Researcher: The target is a glyoxalase-like domain-containing protein from Burkholderiales.

Target sequence: MELDHLVVGAATLEEGVAWCDRVLGVTPQPGGKHALMGTHNRLVSISGPNHPRCYLEIIAIDPAAPPPGRPRWFDLDQPALRERLALGPGLIHWVARVPNLDAALAYWRGEGVDAGEAVDASRGALRWRIALREDGRRLRREALPVLIQWDEAHPTDTLPDQGVHLLGFETRDGLKARLATPLGEVELGVIG

Starting minibinder: SEKFEKAEKKVDEFLEENGGDLALFFIFFLDKYLEAAENGDPEFAKDIRKLYREHLKRVEELNK

Structure prediction before any mutation:
Amino acid sequence: MELDHLVVGAATLEEGVAWCDRVLGVTPQPGGKHALMGTHNRLVSISGPNHPRCYLEIIAIDPAAPPPGRPRWFDLDQPALRERLALGPGLIHWVARVPNLDAALAYWRGEGVDAGEAVDASRGALRWRIALREDGRRLRREALPVLIQWDEAHPTDTLPDQGVHLLGFETRDGLKARLATPLGEVELGVIG
Amino acid sequence: SEKFEKAEKKVDEFLEENGGDLALFFIFFLDKYLEAAENGDPEFAKDIRKLYREHLKRVEELNK
Repeated sequence: MELDHLVVGAATLEEGVAWCDRVLGVTPQPGGKHALMGTHNRLVSISGPNHPRCYLEIIAIDPAAPPPGRPRWFDLDQPALRERLALGPGLIHWVARVPNLDAALAYWRGEGVDAGEAVDASRGALRWRIALREDGRRLRREALPVLIQWDEAHPTDTLPDQGVHLLGFETRDGLKARLATPLGEVELGVIG
Repeated sequence: SEKFEKAEKKVDEFLEENGGDLALFFIFFLDKYLEAAENGDPEFAKDIRKLYREHLKRVEELNK
């Protein structure tokens, strides 16, 4: 499996866009809406030397969306994370791309790791399946990624190279990512 | 078999480099399992599960 994208949370999408300008030196590209979860996003390609087809997702709760009837993914409905995001955007999680999501979920389930259930999604020409836990929680203790499987098309197929490139990431003592940017090298660490 | 011995060596190298990191342990074995599934190799998939279970207790103890 490969790193698919990094997830930056923000209290509002507008704050996330401002954060990208201030921290990365770029304006993130338009994304979409996540009807199931009541979130919306903006995207930045971050493909790097050892990380093909990789992007940064800026995600926030969509104020125009109805409540989803379930806890939102990435702990976005958790009071501790909402309080932290009120202080500013930051890295909150990662998503790994797998060639066979059903096989991955079955294997982890058989070994006592519950990454949730696969859900089908689409946007324009994009088709994917993503694993969702019913409780919306990240597997923070184990630092395990959300798992995604794309059809042929991928978001980076239409994202411009804005000069932001993933140089490396690690997960041992919390998720950390090093990025080359128009403003120089930046390190992002996962927030609380 | 040759595949099993190679996988066992990779597990030993992984554990030396990553110690008791339980998350990396789960990711490493998931990746090996998916490789076996992609190649249509059910015997290697069984070997991956066996190696996982043999080492899981050791990794869990390192995380206490």

Modeller: All structures and binding effects here are computed predictions, not experimental measurements.

Researcher: The first round changes the binder's Ala23 to Phe, Ile27 to Trp and Asp31 to Ile. What happens?

Modeller: On the target, Ala23 touches Ala143, Ile27 nestles among Met1, Trp94, Leu144 and Pro145, and Asp31 hydrogen-bonds to Met1's backbone. The variant is a far poorer predicted binder, with no reliable placement. Two large rings may overcrowd the interface, and isoleucine cannot make the aspartate's bond, but these effects cannot be separated.

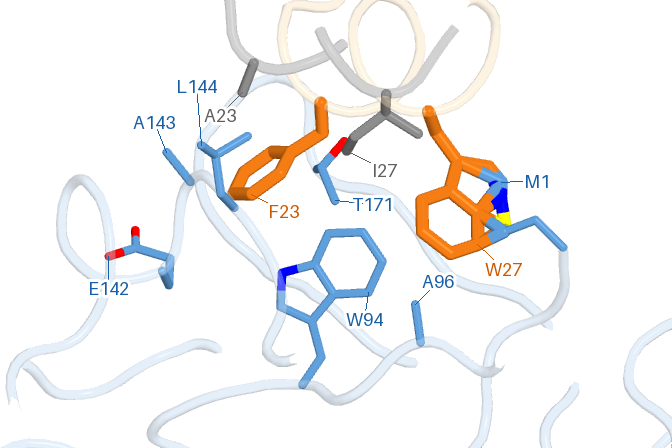
Ile27 to Trp and Ala23 to Phe near target Met1, Trp94 and Ala143, with old side chains gray, new ones orange and target residues blue. Here and below, any dashes link polar atoms that lie close in one sampled model; the text counts only contacts that most of the models share.

Researcher: What about Gly20 to Ser, Ile27 to Tyr and Tyr33 to Phe?

Modeller: Gly20 grazes target Arg172, Ile27 occupies that hydrophobic patch, and Tyr33 rests against target Tyr107. Predicted binding is reduced. Ser20 has no lasting contact and Phe33 keeps its partner, while Tyr27 retains target Met1 and Trp94 but loses Leu144 and Pro145. A flat ring may fit there less well than a branched chain.

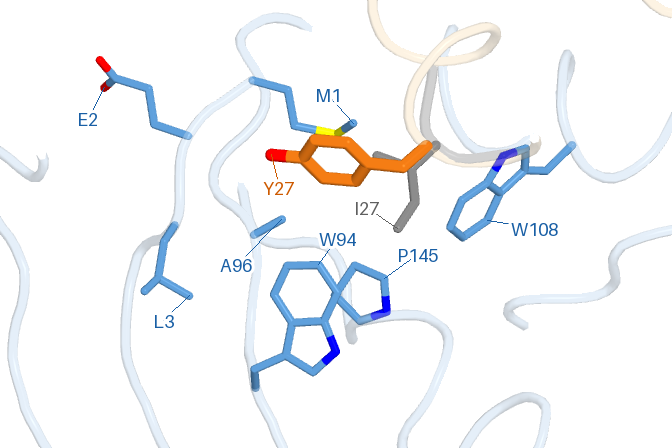
Ile27 to Tyr beside target Met1, Trp94 and Pro145.

Researcher: And Leu30 to Glu alone?

Modeller: Leu30, on the binder's second helix, sits among target Met1, Ala104, Tyr107 and Trp108. The predicted loss is large. No dependable binding arrangement emerges, probably because burying a carboxylate among mostly nonpolar groups strips away its water without compensation.

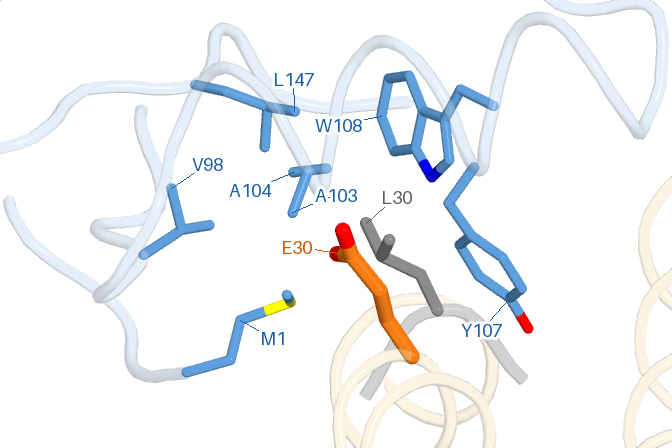
Leu30 to Glu among target Met1, Ala104, Tyr107 and Trp108.

Researcher: Next come Asp21 to Leu, Phe29 to Ser and Arg53 to His.

Modeller: Loop residue Asp21 lies against target Arg172, Phe29 brushes target Tyr107, and Arg53, on the third helix, forms a salt bridge with target Glu111. The combination is predicted to be very damaging. Its position on the target is uncertain, though removing two charges that complement the target is a plausible cause.

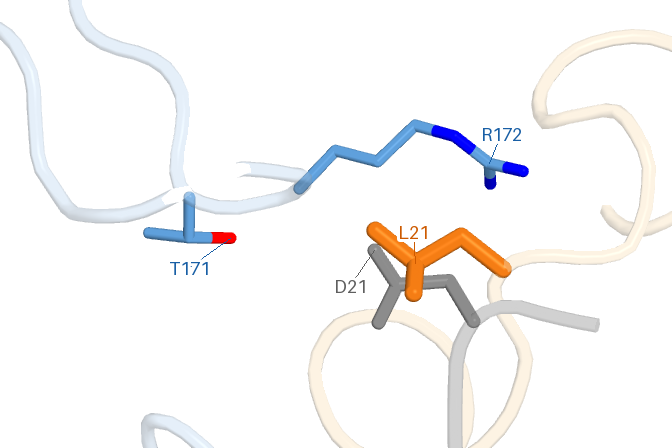
Asp21 to Leu near target Thr171 and Arg172, with the variant laid onto the earlier design's pose.

Researcher: How does Tyr52 to Thr fare?

Modeller: Tyr52 leans on target Glu111 from the third helix. Predicted binding is essentially unchanged, so the starting sequence remains the working design. Threonine keeps that contact and hydrogen-bonds to target Tyr107, which may make up for its smaller surface.

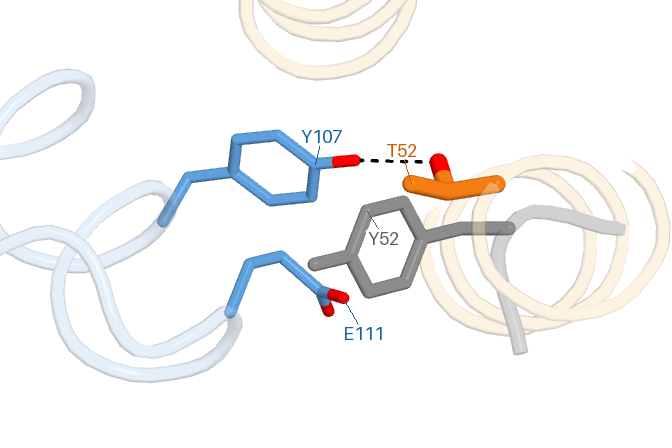
Tyr52 to Thr beside target Tyr107 and Glu111.

Researcher: What about Gly19 to Asp, Ile27 to Trp and Arg49 to Phe?

Modeller: Gly19 skims target Arg172, Ile27 fills the patch by target Trp94, and Arg49 meets target Tyr107 while pairing with Glu111. Predicted binding is sharply reduced, and no trustworthy complex forms. Both variants carrying Trp27 fare badly, suggesting it is too bulky, although each includes other mutations.

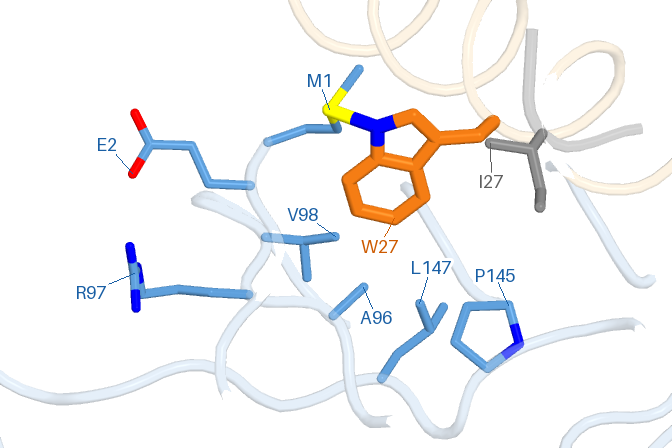
Ile27 to Trp near target Met1, Val98 and Pro145.

Researcher: And Phe26 to Arg, Phe29 to Met and Tyr52 to His?

Modeller: Phe26 touches target Val113 and Leu144 and makes a backbone hydrogen bond to Trp108. Phe29 just reaches target Tyr107, and Tyr52 meets target Glu111. This is a better predicted binder and becomes the working design. Arg26 and Met29 preserve the old contacts, while His52 adds packing and a hydrogen bond with target Tyr107. Binder Arg53 also gains packing against target Glu111 and a bond to Gly110's backbone. That richer network may explain the gain, though no mutation is isolated.

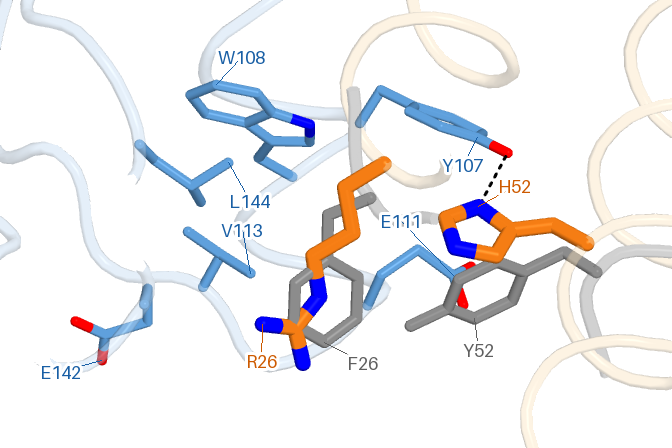
Phe26 to Arg and Tyr52 to His with target Tyr107, Trp108, Glu111 and Leu144.

Researcher: What does Leu24 to Lys do?

Modeller: Leu24, on the second helix, only grazes target Thr171. Lysine is predicted to be tolerated, but is not kept. It lightly touches target Phe169, Glu170 and Thr171, while binder Asp21 comes near the like-charged Glu170. This peripheral position probably contributes little.

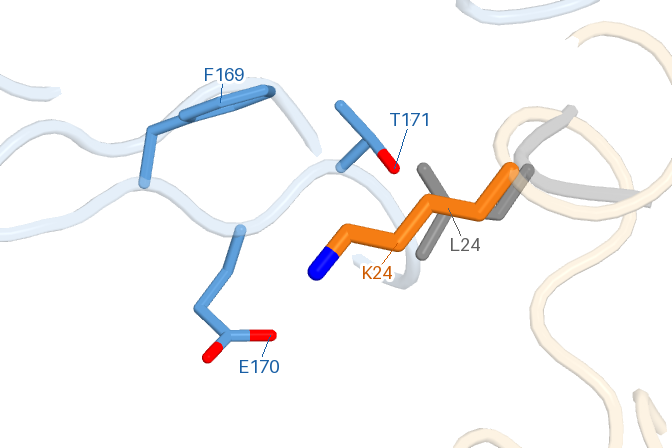
Leu24 to Lys near target Phe169, Glu170 and Thr171.

Researcher: And Arg49 to Met?

Modeller: Arg49 contacts target Tyr107 and forms a salt bridge with Glu111. Predicted binding holds level, and the working design stays. Methionine keeps the packing without the charge, suggesting that this particular salt bridge is dispensable.

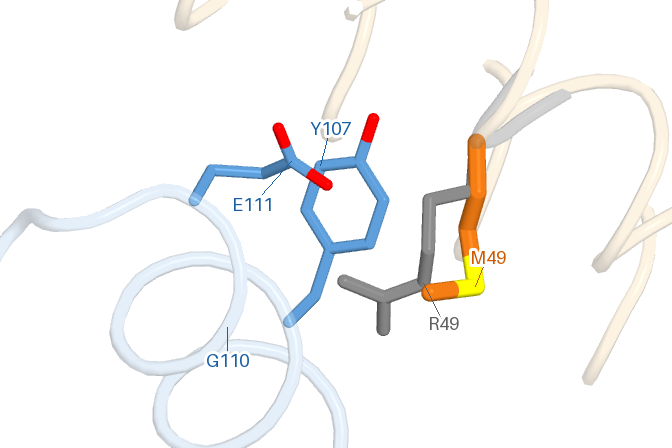
Arg49 to Met beside target Tyr107 and Glu111.

Researcher: Next are Asn18 to Tyr, Arg26 to His and Ile27 to Leu.

Modeller: Asn18 has a backbone hydrogen bond to target Arg172, Arg26 meets target Trp108, Val113 and Leu144, and Ile27 sits in its hydrophobic patch. There is no clear predicted gain or loss, and none is carried forward. Tyr18 disengages and His26 keeps only target Leu144. Leu27 trades target Leu144 for Trp108, and binder Asp21 reaches target Thr171. Leucine seems to suit the patch, although gains and losses could be cancelling.

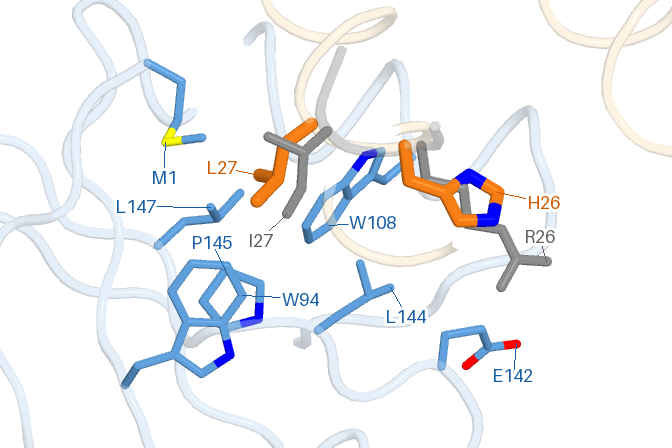
Ile27 to Leu and Arg26 to His among target Met1, Trp94, Trp108 and Leu144.

Researcher: What about Leu15 to Ile?

Modeller: Leu15, on the first helix, has no persistent contact with the target. Predicted binding is improved, and the mutation joins the working design. Isoleucine makes no such contact either, so the interface does not explain this. An effect on the binder's own helix packing is possible.

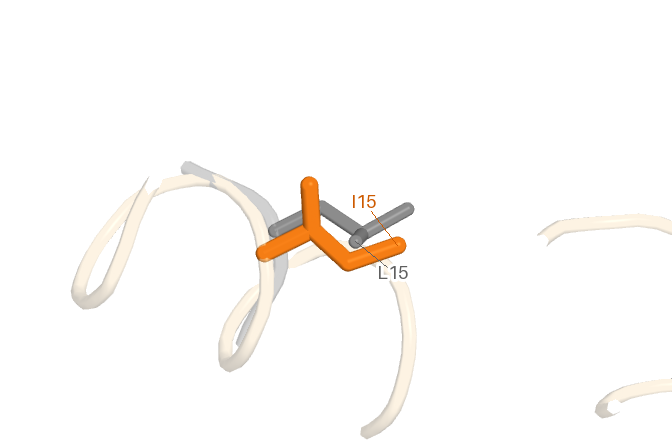
Leu15 to Ile, with no target residue close enough to draw.

Researcher: And His52 to Ile?

Modeller: His52 hydrogen-bonds to target Tyr107 and lies against both it and Glu111. The result is a large predicted loss. Isoleucine touches both but lacks the bond, and neighbouring binder Arg53 loses its hold on target Gly110 and Glu111. Tyrosine also lacks that bond yet performs like threonine, which has it, so the disruption of Arg53 may matter more.

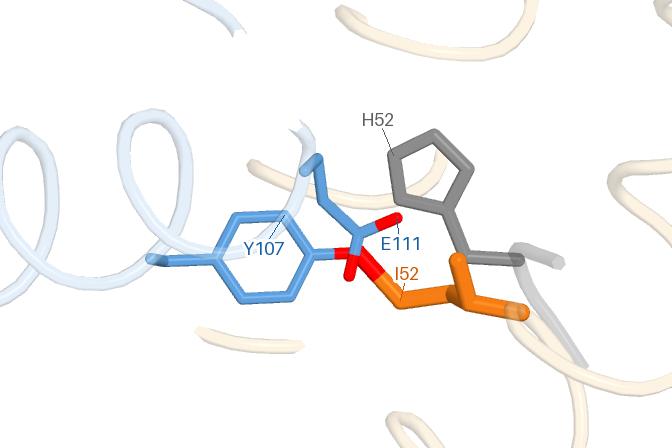
His52 to Ile beside target Tyr107 and Glu111.

Researcher: How about Asp21 to Tyr?

Modeller: Asp21 now hydrogen-bonds to target Thr171 as well as touching Arg172. The variant is a comparable predicted binder and is not adopted. Tyr21 keeps only target Arg172, which gains contacts from binder Asn18 and Leu24, while Arg26 bonds to the backbone of target Glu111. These additions may offset the lost bond.

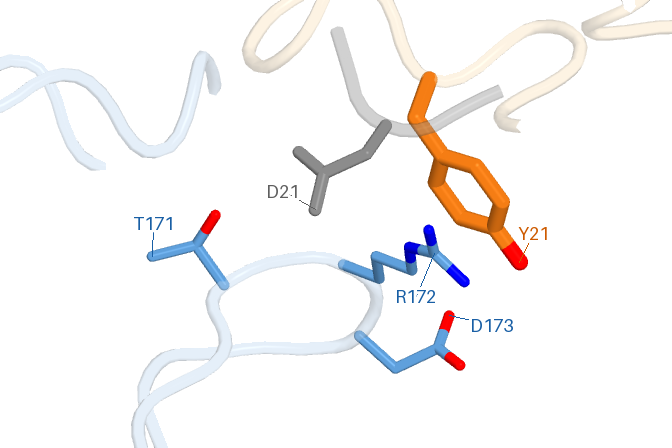
Asp21 to Tyr near target Thr171, Arg172 and Asp173.

Researcher: What follows from Gly20 to Asn, Met29 to Tyr and Tyr33 to Phe?

Modeller: Gly20 skims target Arg172, while Met29 brushes target Tyr107 and Tyr33 rests on it. Predicted binding is greatly reduced. Asn20 has no stable contact, but both new rings meet target Tyr107 and binder Asn18 gains a bond to target Arg172, so the contacts offer little explanation. Round two also replaces Gly20 and Tyr33, hinting that the loop's flexibility or the tyrosine's hydroxyl matters.

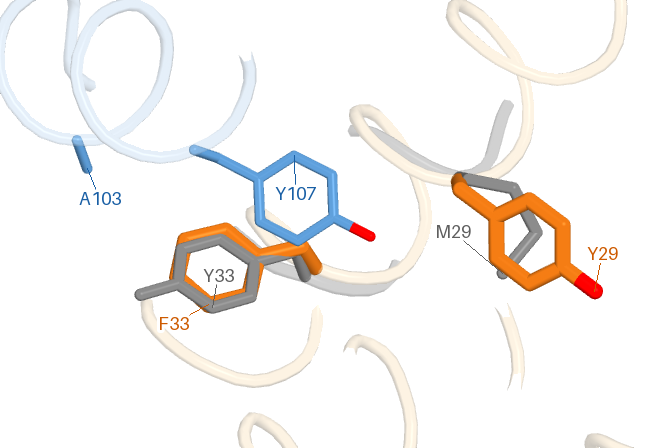
Tyr33 to Phe and Met29 to Tyr beside target Ala103 and Tyr107.

Researcher: And Lys32 to Ala, Pro42 to Lys and Arg49 to His?

Modeller: Lys32 and Pro42, on the second and third helices, have no regular target partners, and Arg49 now touches only target Tyr107. The set is predicted to be advantageous, and all three enter the working design. His49 keeps that contact and adds packing and a hydrogen bond with target Glu111, while Ala32 and Lys42 stay unengaged. Elsewhere, target Glu142 gains a contact with binder Leu22 and a salt bridge with Arg26. Either region could contribute, as could changes within the binder's fold.

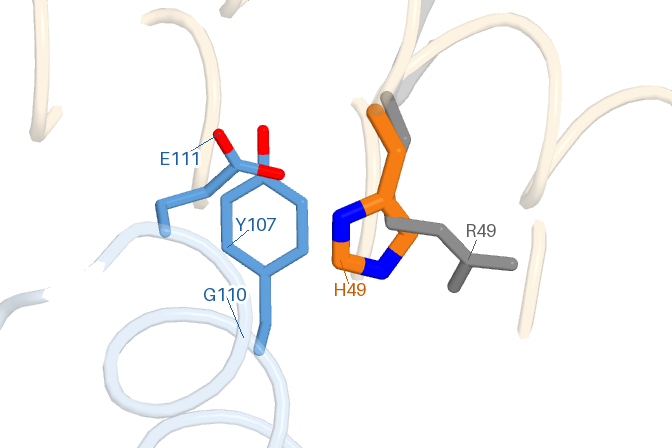
Arg49 to His near target Tyr107, Gly110 and Glu111.

Researcher: What about Ala23 to Val, Arg26 to Asn and Arg53 to His?

Modeller: Ala23 meets target Ala143 and Thr171, Arg26 spans target Trp108, Val113, Glu142 and Leu144, and Arg53 holds target Gly110 and Glu111. This is a much poorer predicted binder. Val23 adds target Glu142 and Leu144, but Asn26 retains only Leu144, His53 scarcely reaches Glu111, and binder Asp21 loses packing against target Thr171. Losing both arginines' salt bridges is a likely cause.

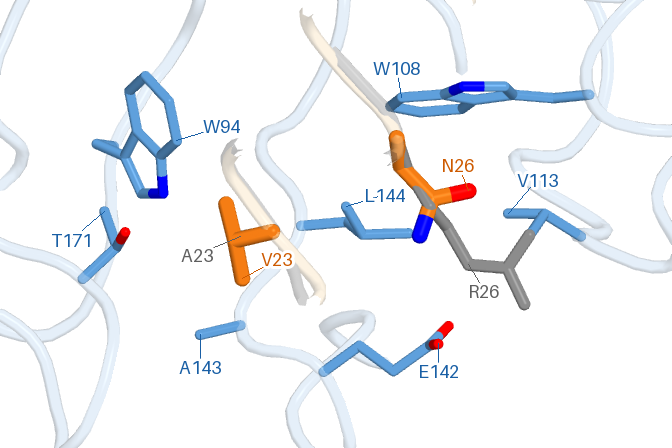
Arg26 to Asn and Ala23 to Val among target Trp108, Glu142, Ala143 and Leu144.

Researcher: Next are Asp21 to Ala, Arg53 to Lys and Leu62 to Lys.

Modeller: Asp21 bonds to target Thr171 and Arg172's backbone, Arg53 engages target Gly110 and Glu111, and Leu62 has a backbone bond to target Arg172. There is a predicted loss. Ala21 and Lys53 make only glancing contacts, Lys62 disengages, and target Glu142 loses binder Leu22 and Arg26. New contacts from binder Asn18, Ile27 and Leu30 apparently do not compensate. Lysine's charge alone may not replace arginine's broader hydrogen-bonding group.

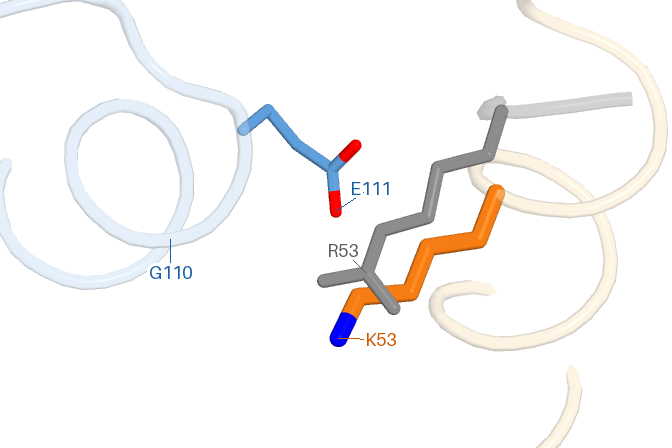
Arg53 to Lys beside target Gly110 and Glu111.

Researcher: And Arg26 to Gln, Ile27 to Lys and Leu34 to Gln?

Modeller: Arg26 pairs with target Glu142 alongside its other contacts, Ile27 touches target Met1, Trp94 and Pro145, and Leu34 covers target Val98, Pro99, Ala103 and Ala104. Together they are predicted to be severely damaging. Gln26 keeps only target Leu144, Lys27 bonds to target Met1's backbone and touches Glu2, and Gln34 meets target Pro99 and bonds to Asn100's backbone. The new hydrogen bonds probably cannot repay the lost hydrophobic packing and salt bridge.

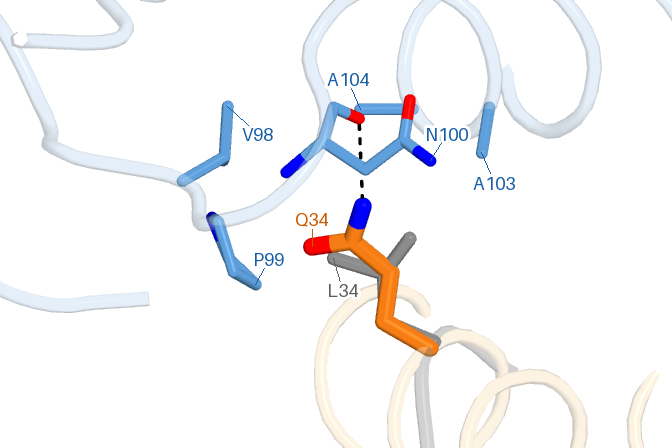
Leu34 to Gln among target Val98, Pro99, Asn100 and Ala104.

Researcher: Which design is best overall?

Modeller: The working design from round fifteen, a far better predicted binder than the start. It carries Leu15 to Ile, Phe26 to Arg, Phe29 to Met, Lys32 to Ala, Pro42 to Lys, Arg49 to His and Tyr52 to His.

Final sequence: SEKFEKAEKKVDEFIEENGGDLALFRIFMLDAYLEAAENGDKEFAKDIHKLHREHLKRVEELNK

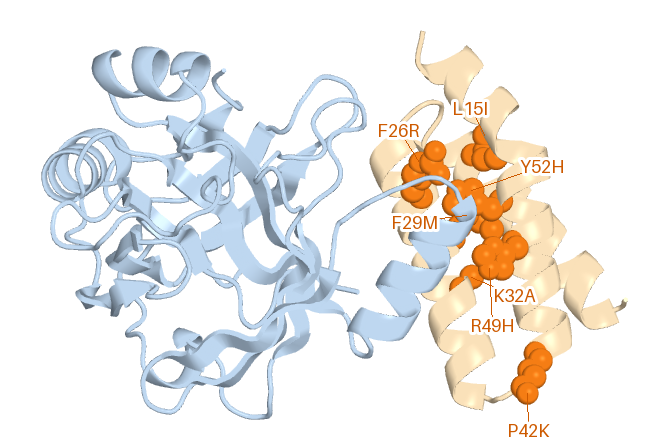
The final complex, with the target pale blue, the binder pale orange and side chains that differ from the start as orange spheres.

Researcher: So what does this target want from a binder?

Modeller: The predictions favor an aliphatic face on the second helix: isoleucine or perhaps leucine at 27 against target Met1, Trp94 and Pro145, leucine at 30 against target Ala104, Tyr107 and Trp108, and leucine at 34 by target Val98.

Around it they favor polar partners: arginine at 26 for target Glu142, arginine at 53 for target Gly110 and Glu111, and histidines at 49 and 52 for target Tyr107 and Glu111. Binder positions 21, 24 and 49 allow some variation, and isoleucine is favored at 15 despite lying off the interface.

The clearest things to avoid are glutamate at 30 and isoleucine at 52, each a large predicted loss alone. With less certainty, because the mutations come in groups, the predictions also disfavor aromatic or charged residues at 27, a polar residue at 34, replacing Arg53, and changing Gly20 and Tyr33 together.